The target is a DUF2487 domain-containing protein from Oceanobacillus, and the sequence modeled may be a single domain of it.

Target sequence: MKWTRVDLQKYEQAKEYIDTVIVPLAPFQIGALDATAKNADQYEILTLFARELEKELMGRIMLTPTYTYINSAERSEEAERLNQWTAHFNEQPFKQVLYISFDPSWRKIANDLEGEFIWLPTIPLKDAEPAAIKDMIRDQTMQTAELVKSFW

The starting design is a helical minibinder of 89 residues: QKKARQSEAARIMREIFLEAKRKYLAAGDDEKKKRRILRTFLVEFNPFYFAVRFKNPEAAKEILRELMEFVDDPDILEELRELEERLDQ

A model of the two together, with the target as the first chain:
């Protein structure tokens, strides 16, 4: 289920089946030309990937909007903000909260998150042929779907 | 600079692999924990990303073969064989 009006019309009937929430995490910055462009590309890829993952796991997951933070922000402080999101999710019958990101800086502080953290490798859009990118996205979607199921 | 970053990325992936192996072997008979460890690694290791990024499908296949040396889940073993075959085309 996505955060859209159409999907949410069914939430009250479906909420006992939708027991997993997935929150994509992406950094934002301005003023560092190459790094800014890289962050923008990774944000677009993460958004596309998260939608493919929701389609693969349809019927059991809620996909939230992407949580976006300043790239230079302390991850421990952002974890405290995300734990307020977890507190909000706990008012619903969710059994699992999963955070997903290309940003490896979360790996060292994943224990501060009240939920599970899944790190994903970046997908190099400009360094690969479209067919190879499609294979990488498909493989990543299927393997991430299997990891999500392992929490069930 | 590009080559140095590629070498560092490959080194980090080897460290992630070795940590996954240690955790897997340490989990003993806990089949749920072992499955989660393998699934976590297979999310963090993208064989097609390695093949494209490093222009070296053989390096990606080497990691898959090393996994197959200690993984005992027959369904995951079949998946690893299929991934290796896909890298051969």
């Amino acid at each position: 289920m996505k955060w859209t009006r159409v999907d949410l019309q069914k939430y009250e009937q479906a909420k006992e089946y939708i027991d997993t929430v997935i929150v994509p995490l992406a950094p934002f910055q301005i003023g560092a030309l190459d790094a800014t462009a890289k962050n923008a590309d990774q944000y677009e890829i993460l958004t596309l990937f998260a939608r493919e993952l929701e389609k693969e796991l349809m019927g059991r997951i809620m996909l939230t909007p992407t949580y976006t933070y300043i790239n230079s922000a302390e991850r421990s402080e952002e974890a405290e903000r995300l734990n307020q999101w977890t507190a909000h999710f706990n008012e619903q019958p969710f059994k699992q909260v999963l955070y997903i990101s290309f940003d490896p800086s979360w790996r060292k502080i994943a224990n501060d998150l009240e939920g599970e953290f899944i790190w994903l490798p970046t997908i190099p859009l400009k360094d690969a042929e479209p067919a190879a990118i499609k294979d990488m996205i498909r493989d990543q979607t299927m393997q991430t779907a299997e990891l999500v199921k392992s929490f069930w | 600079q590009k080559k140095a970053r590629q070498s560092e990325a490959a080194r980090i992936m080897r460290e992630i692999f070795l940590e996954a192996k240690r955790k897997y072997l340490a989990a003993g008979d806990d089949e749920k924990k072992k499955r989660r460890i393998l699934r976590t690694f297979l999310v963090e290791f993208n064989p097609f990303y390695f093949a494209v990024r490093f222009k070296n499908p053989e390096a990606a296949k080497e990691i898959l073969r090393e996994l197959m040396e200690f993984v005992d889940d027959p369904d995951i073993l079949e998946e690893l064989r299929e991934l290796e075959e896909r890298l051969d085309q």

The site combines a target helix running through Met136, Asp139, Gln140, Glu146 and Leu147, a strand bearing Trp119, the loop that follows it, and the nearby Arg107. Below, residues numbered above 100 belong to the target, and all others to the binder. Structures and outcomes are computed rather than measured, so every binding effect is a prediction.

## Round 1: Leu83Arg

Leu83, in binder helix 5, only grazes target Asp139 and Gln143. Engineered into the starting design, Leu83Arg is predicted to tighten binding. The arginine forms a salt bridge with Asp139 and rests against Gln143, while Tyr49 gains contact with Gln140 and Val52 with Asp127. A long, positive side chain probably suits this acidic, polar spot better than leucine does. This becomes the working design.

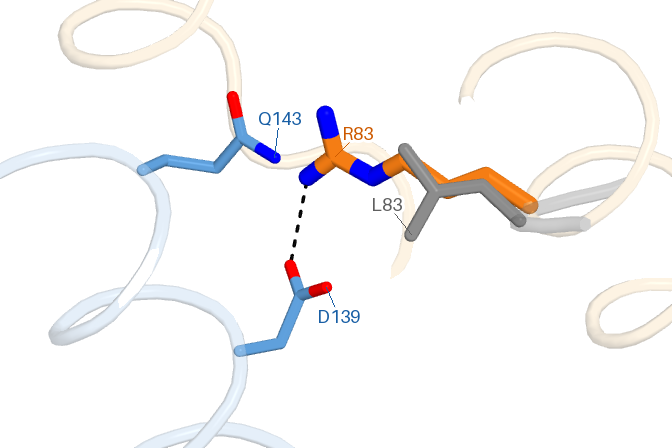
Leu83Arg beside Asp139 and Gln143, with the old side chain in gray, the new one in orange and target residues in blue. Dashes in these pictures mark polar contacts in a single prediction; the text counts only contacts that most of the models share.

## Round 2: Tyr49Pro

Tyr49, in helix 3, lies along the target loop from Pro121 to Pro124 and against Met136 and Gln140. When Tyr49Pro is modeled, the complex is greatly destabilized. Proline keeps only faint contact with Thr122, Pro124 and Met136, and the salt bridges of Arg39 and Arg83 disappear. Losing the broad aromatic ring likely leaves a gap, and proline may also distort the helix. Tyr49 stays.

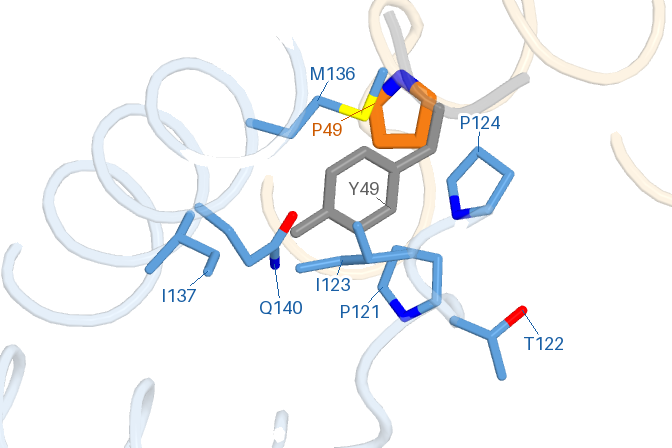
Tyr49Pro with target Pro121 to Pro124, Met136, Ile137 and Gln140.

## Round 3: Arg53Leu

Arg53, also in helix 3, brushes target Pro124 and Asp127. The short version for Arg53Leu: likely much worse binding. Leucine settles against Pro124, and Phe48 loses contact with Asp139. These small changes do not explain so large a drop, though the arginine's reach and polar tip may matter beside this loop. The mutation is dropped.

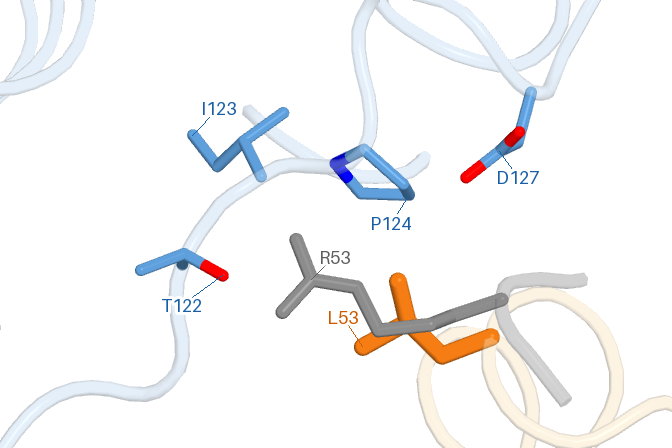
Arg53Leu near target Thr122, Ile123, Pro124 and Asp127.

## Round 4: Arg39Thr

Arg39, in helix 2, lies against target Glu146 and Leu147, with a salt bridge to Glu146 and a hydrogen bond to Gln143. With Arg39Thr in the binder, predicted affinity falls sharply. Threonine still touches Glu146 and Leu147 but makes neither polar link, and Phe48 and Tyr49 lose some packing. It is probably too short, and lacks the charge, to stand in for arginine, which is retained.

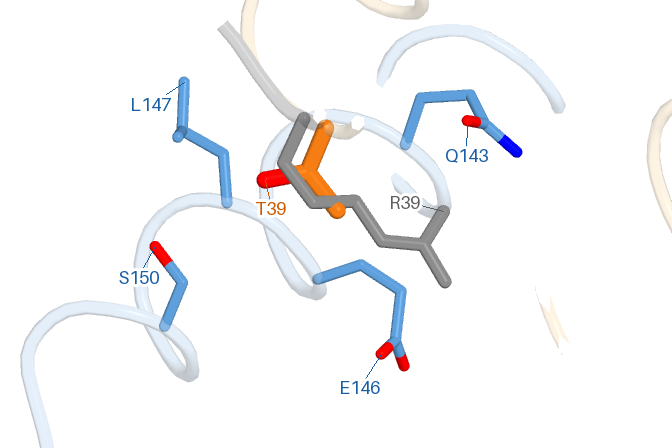
Arg39Thr facing target Gln143, Glu146, Leu147 and Ser150.

## Round 5: Val43Gln

Val43, in helix 2, nestles against target Gln143, Thr144 and Leu147, and its backbone hydrogen-bonds to Gln140. Incorporating Val43Gln is expected to reduce affinity. Glutamine reaches Ile118 and hydrogen-bonds to Gln140, Thr144 and the Trp119 backbone, but the original backbone bond and the Gln143 contact are gone. The new bonds may not repay the cost of burying a larger, polar group. The working design keeps valine.

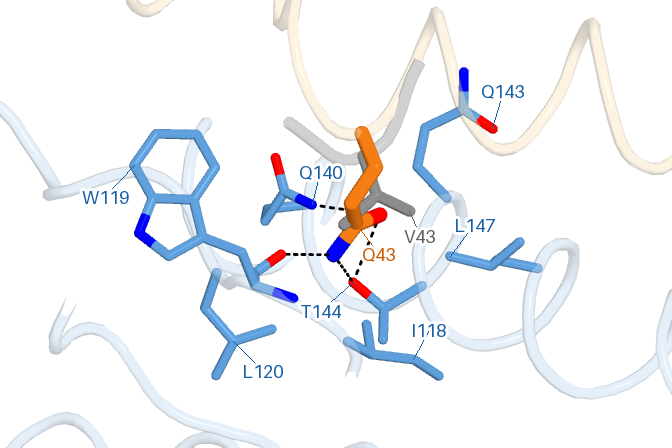
Val43Gln among target Ile118, Trp119, Gln140, Gln143, Thr144 and Leu147.

## Round 6: Arg36Phe

Arg36, in helix 2, leans on target Phe151 and hydrogen-bonds to the backbone of Ser150. Carrying Arg36Phe, the binder is predicted to attach far less firmly. The ring meets Leu147 and Phe151 but offers Ser150 no hydrogen bond. Backbone carbonyls at a helix end welcome a positive donor, which may be why added hydrophobic contact is no substitute. Arg36 remains.

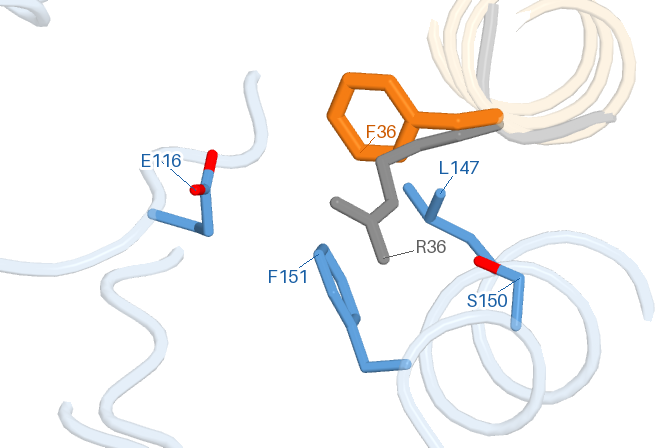
Arg36Phe next to target Leu147, Ser150 and Phe151.

## Round 7: Arg86Ile

Arg86, in helix 5, joins Arg83 in pairing with target Asp139. In the working design, Arg86Ile greatly loosens predicted binding. Isoleucine makes no lasting contact with the target. Glu19 picks up a salt bridge to Arg107 and Glu79 a hydrogen bond to Gln143, but Arg39 loses its bridge and Tyr49 some packing. Asp139 appears to favor having both arginines nearby, and both are kept.

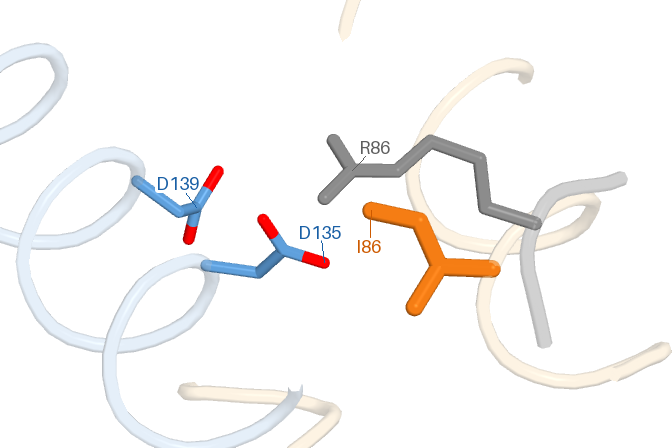
Arg86Ile with target Asp135 and Asp139.

## Round 8: Val43Arg

Val43 again starts out against target Gln143, Thr144 and Leu147, with its backbone bond to Gln140. When Val43Arg is modeled, the complex appears strongly destabilized. No reliable binding arrangement emerges, so the arginine's contacts cannot be stated. A long, charged side chain plausibly does not fit the space that valine fills. The mutation is set aside.

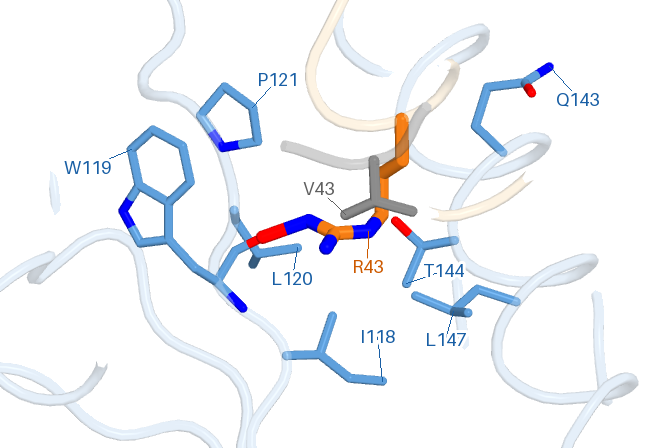
Val43Arg with target Ile118 to Pro121, Gln143, Thr144 and Leu147.

## Round 9: Glu44Lys

Glu44, in helix 2, forms a salt bridge with target Arg107 and rests on Trp119. For Glu44Lys, the forecast is much worse binding. Lysine preserves the Trp119 contact but not the bridge, and Tyr49 slips off Pro121, Thr122 and Ile123. Reversing the charge likely turns attraction to Arg107 into repulsion. Glu44 stays in place.

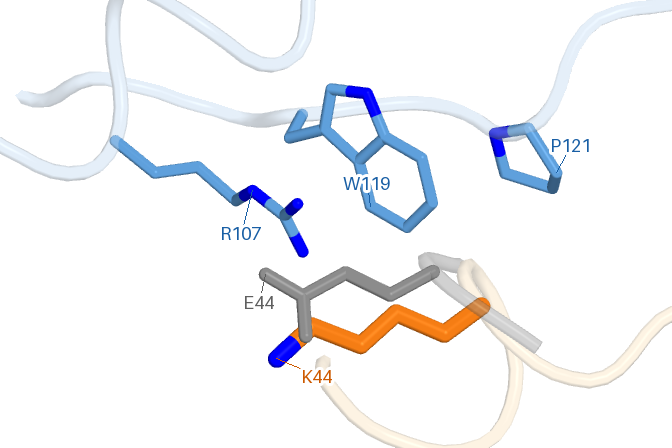
Glu44Lys beside target Arg107, Trp119 and Pro121.

## Round 10: Val52Phe

Val52, in helix 3, touches target Pro124, Asp127, Ala128 and Met136. When Val52Phe goes into the binder, predicted affinity falls. Phenylalanine keeps these contacts except for Asp127, and Tyr49 loses Gln140. The ring may be too bulky to sit here without nudging the helix. Valine is retained.

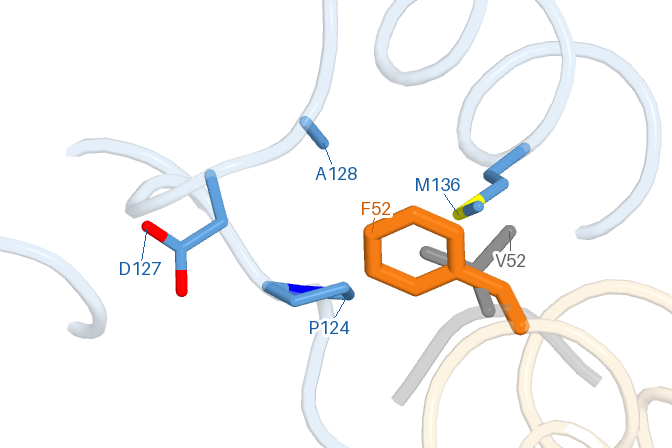
Val52Phe against target Pro124, Asp127, Ala128 and Met136.

## Round 11: Leu42Lys

Leu42, in helix 2, makes only glancing contact with target Gln143. Incorporating Leu42Lys is predicted to reduce affinity substantially. Lysine hydrogen-bonds to Gln143 and forms a salt bridge with Glu146, while Arg39 loses both its bridge and its packing with that glutamate. The new charge seems to compete with Arg39 for a partner that is already engaged. Leu42 remains.

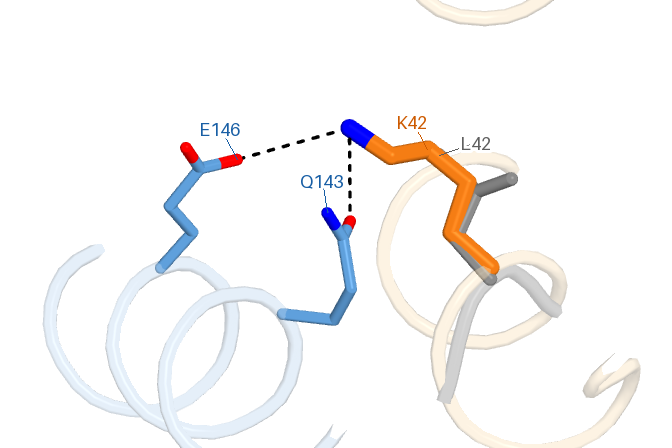
Leu42Lys near target Gln143 and Glu146.

## Round 12: Phe48Ala

Phe48, in helix 3, sits against target Met136 and Asp139. Carrying Phe48Ala, the binder is expected to hold the target less firmly. Alanine has no persistent contact, and the binder shifts: Pro47 meets Pro121 and Gln140, Phe50 meets Met136, and Tyr49 leaves Pro121, Thr122 and Ile123. The Phe48 ring probably helps set the register of helix 3 on the target, and it is kept.

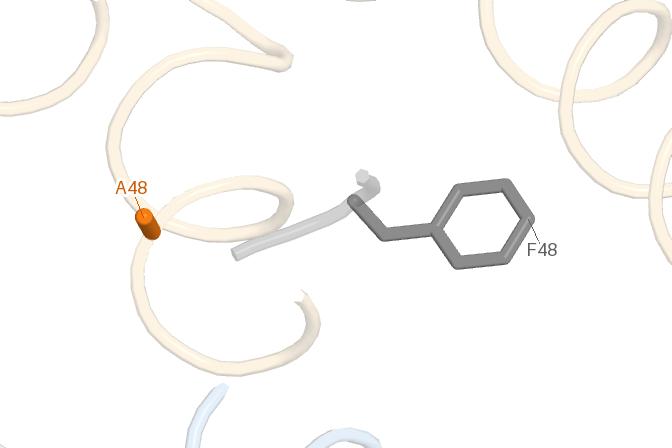
Phe48Ala, with the old binder laid onto the new pose and no target residue close enough to be drawn.

## Round 13: Arg39Met

Arg39 bonds to target Gln143 and Glu146 and lies against Leu147. Built into the working design, Arg39Met markedly loosens modeled binding. Methionine touches Glu146 and Leu147 without the polar links, and Phe48, Tyr49 and Val52 each lose some contact. Since a long neutral side chain fares poorly just as short threonine does, the charged, hydrogen-bonding tip is likely what counts. Arg39 stays.

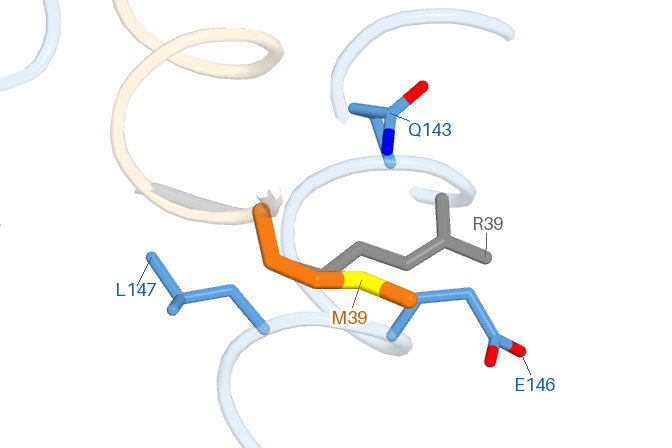
Arg39Met with target Gln143, Glu146 and Leu147.

## Round 14: Glu79Asp

Glu79, in helix 5, just reaches target Gln143. Modeling Glu79Asp gives a less stable complex. Aspartate makes the same marginal contact, while Tyr49 loses Ile123 and Gln140, and Val52 loses Asp127. The local contacts do not explain this, although aspartate is generally less comfortable in a helix than glutamate. The working design is unchanged.

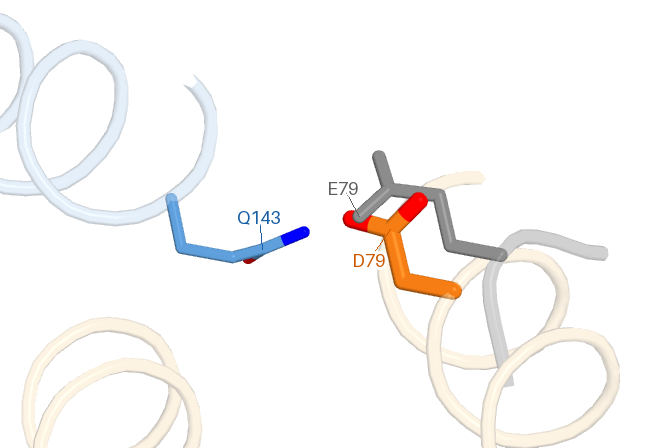
Glu79Asp near target Gln143.

## Round 15: Ile12Met

Ile12, in helix 1, has no consistent contact with the target. The short version for Ile12Met: likely better binding. Methionine lies against Trp119, while Ile16 gains contact with Arg107 and Arg53 with Pro124. The longer, flexible side chain probably spans a gap that branched isoleucine cannot, and its sulfur suits an aromatic ring. Ile12Met joins Leu83Arg in the working design.

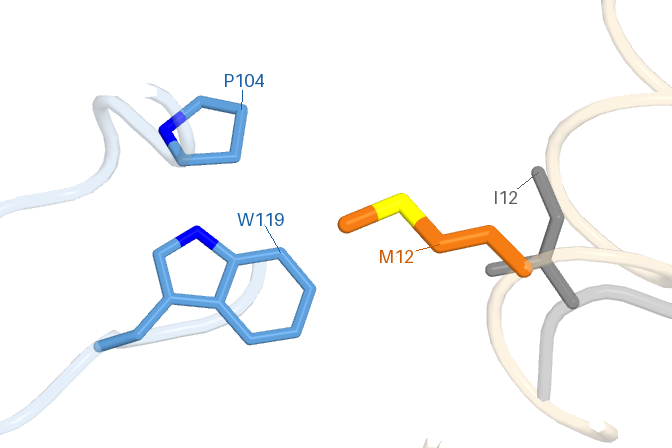
Ile12Met with target Pro104 and Trp119.

## Round 16: Arg53Gln

In the updated working design, Arg53 rests on target Pro124 and hydrogen-bonds to both the side chain and the backbone of Thr122. With Arg53Gln, computed affinity drops steeply. Glutamine retains only the Pro124 contact, and Phe48 and Val52 lose packing. Neither leucine nor glutamine bonds to Thr122, suggesting that this position needs arginine's length as well as its hydrogen-bond donors. Arg53 is kept.

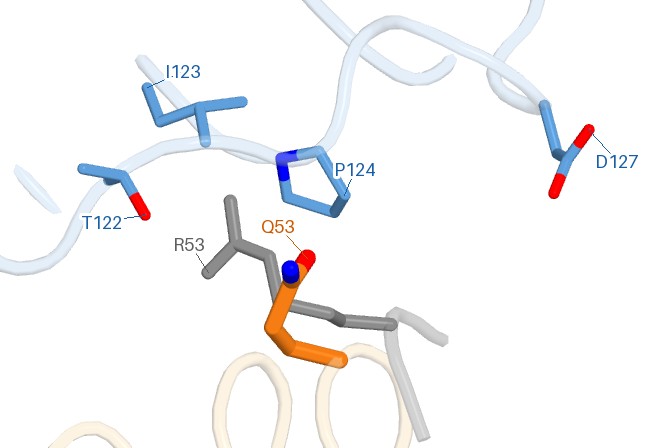
Arg53Gln beside target Thr122, Ile123, Pro124 and Asp127.

## Round 17: Val43His

Val43 still contacts target Gln143, Thr144 and Leu147 and bonds to Gln140 through its backbone. Incorporating Val43His is expected to cut affinity severely. Histidine keeps that bond, reaches Ile118 and Leu120, and adds hydrogen bonds to Gln140, Thr144 and the Trp119 backbone. However, it leaves Gln143, and Ile16, Tyr49 and Val52 lose contacts. As with glutamine and arginine, a larger, polar side chain probably crowds this spot. Valine remains.

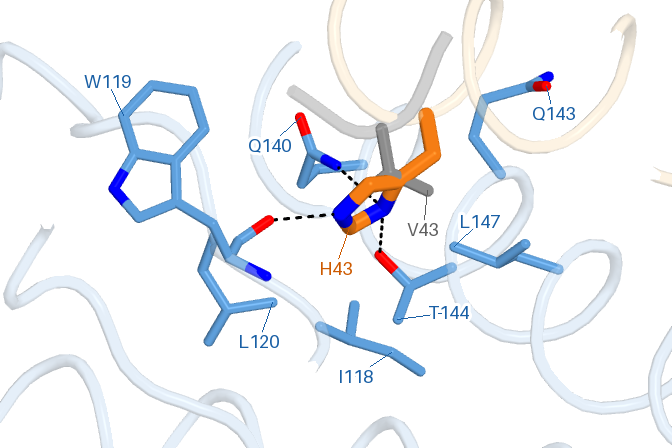
Val43His among target Ile118, Trp119, Leu120, Gln140, Thr144 and Leu147.

## Round 18: Val52Pro

Val52 now touches target Pro124, Asp127 and Met136. Carrying Val52Pro, the binder is predicted to attach less firmly. Proline makes no sustained contact, and the hydrogen bonds from Arg36 to Ser150 and from Val43 to Gln140 vanish. Proline may bend helix 3, and together with the phenylalanine result this suggests a preference for a modest side chain on an undisturbed helix. The mutation is not carried forward.

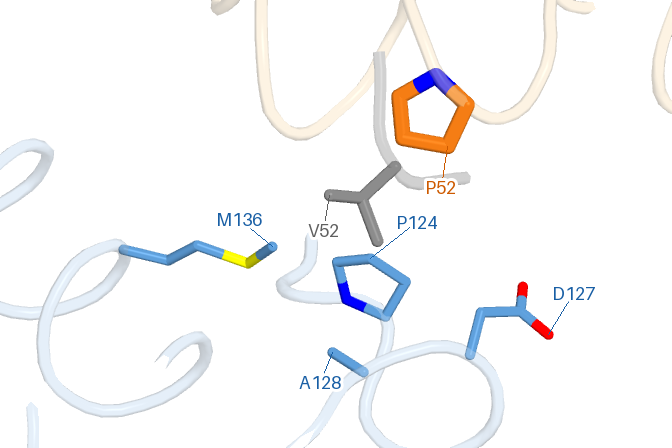
Val52Pro with target Pro124, Asp127, Ala128 and Met136.

## The final design

The best design overall carries Ile12Met+Leu83Arg. It is predicted to bind far better than the starting design, and its interface is modeled with confidence.

Final sequence: QKKARQSEAARMMREIFLEAKRKYLAAGDDEKKKRRILRTFLVEFNPFYFAVRFKNPEAAKEILRELMEFVDDPDILEELREREERLDQ

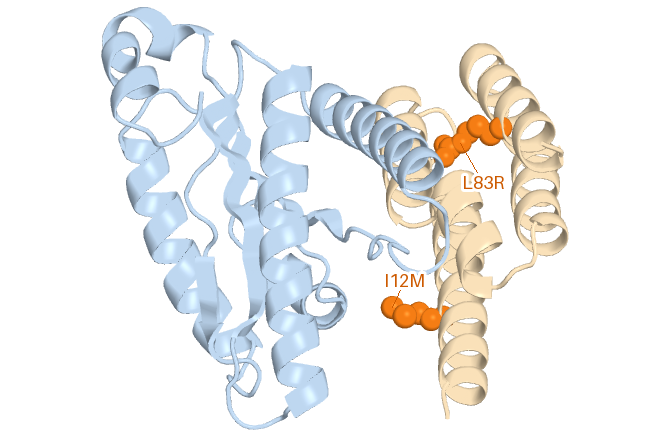
The whole final complex, with the target in pale blue, the binder in pale orange and the side chains that differ from the start as orange spheres.

## What this target wants

The predictions favor a well-fitted nonpolar center. The aromatic rings of binder Phe48 and Tyr49 cover target Met136, with Tyr49 extending along the Pro121 to Pro124 loop. Compact valines suit positions 43 and 52. Target Trp119 takes hydrophobic cover from Ile16 and from a methionine at position 12.

Around that center, the models favor specific polar partners: arginines at 83 and 86 for target Asp139, glutamate at 44 for Arg107, and arginines at 36 and 53 for the Ser150 backbone and Thr122. Arginine is also preferred at 39, beside Glu146 and Leu147, although its salt bridge comes and goes and is absent from the final model.

The predictions argue against larger polar residues at 43, a bulky ring at 52, proline at 49 or 52, and trimming Phe48 or Glu79. They also disfavor neutral replacements for the interface arginines, a positive charge facing Arg107, and a lysine at 42 competing for Glu146. A new hydrogen bond or salt bridge looks most useful when it leaves the existing contacts intact.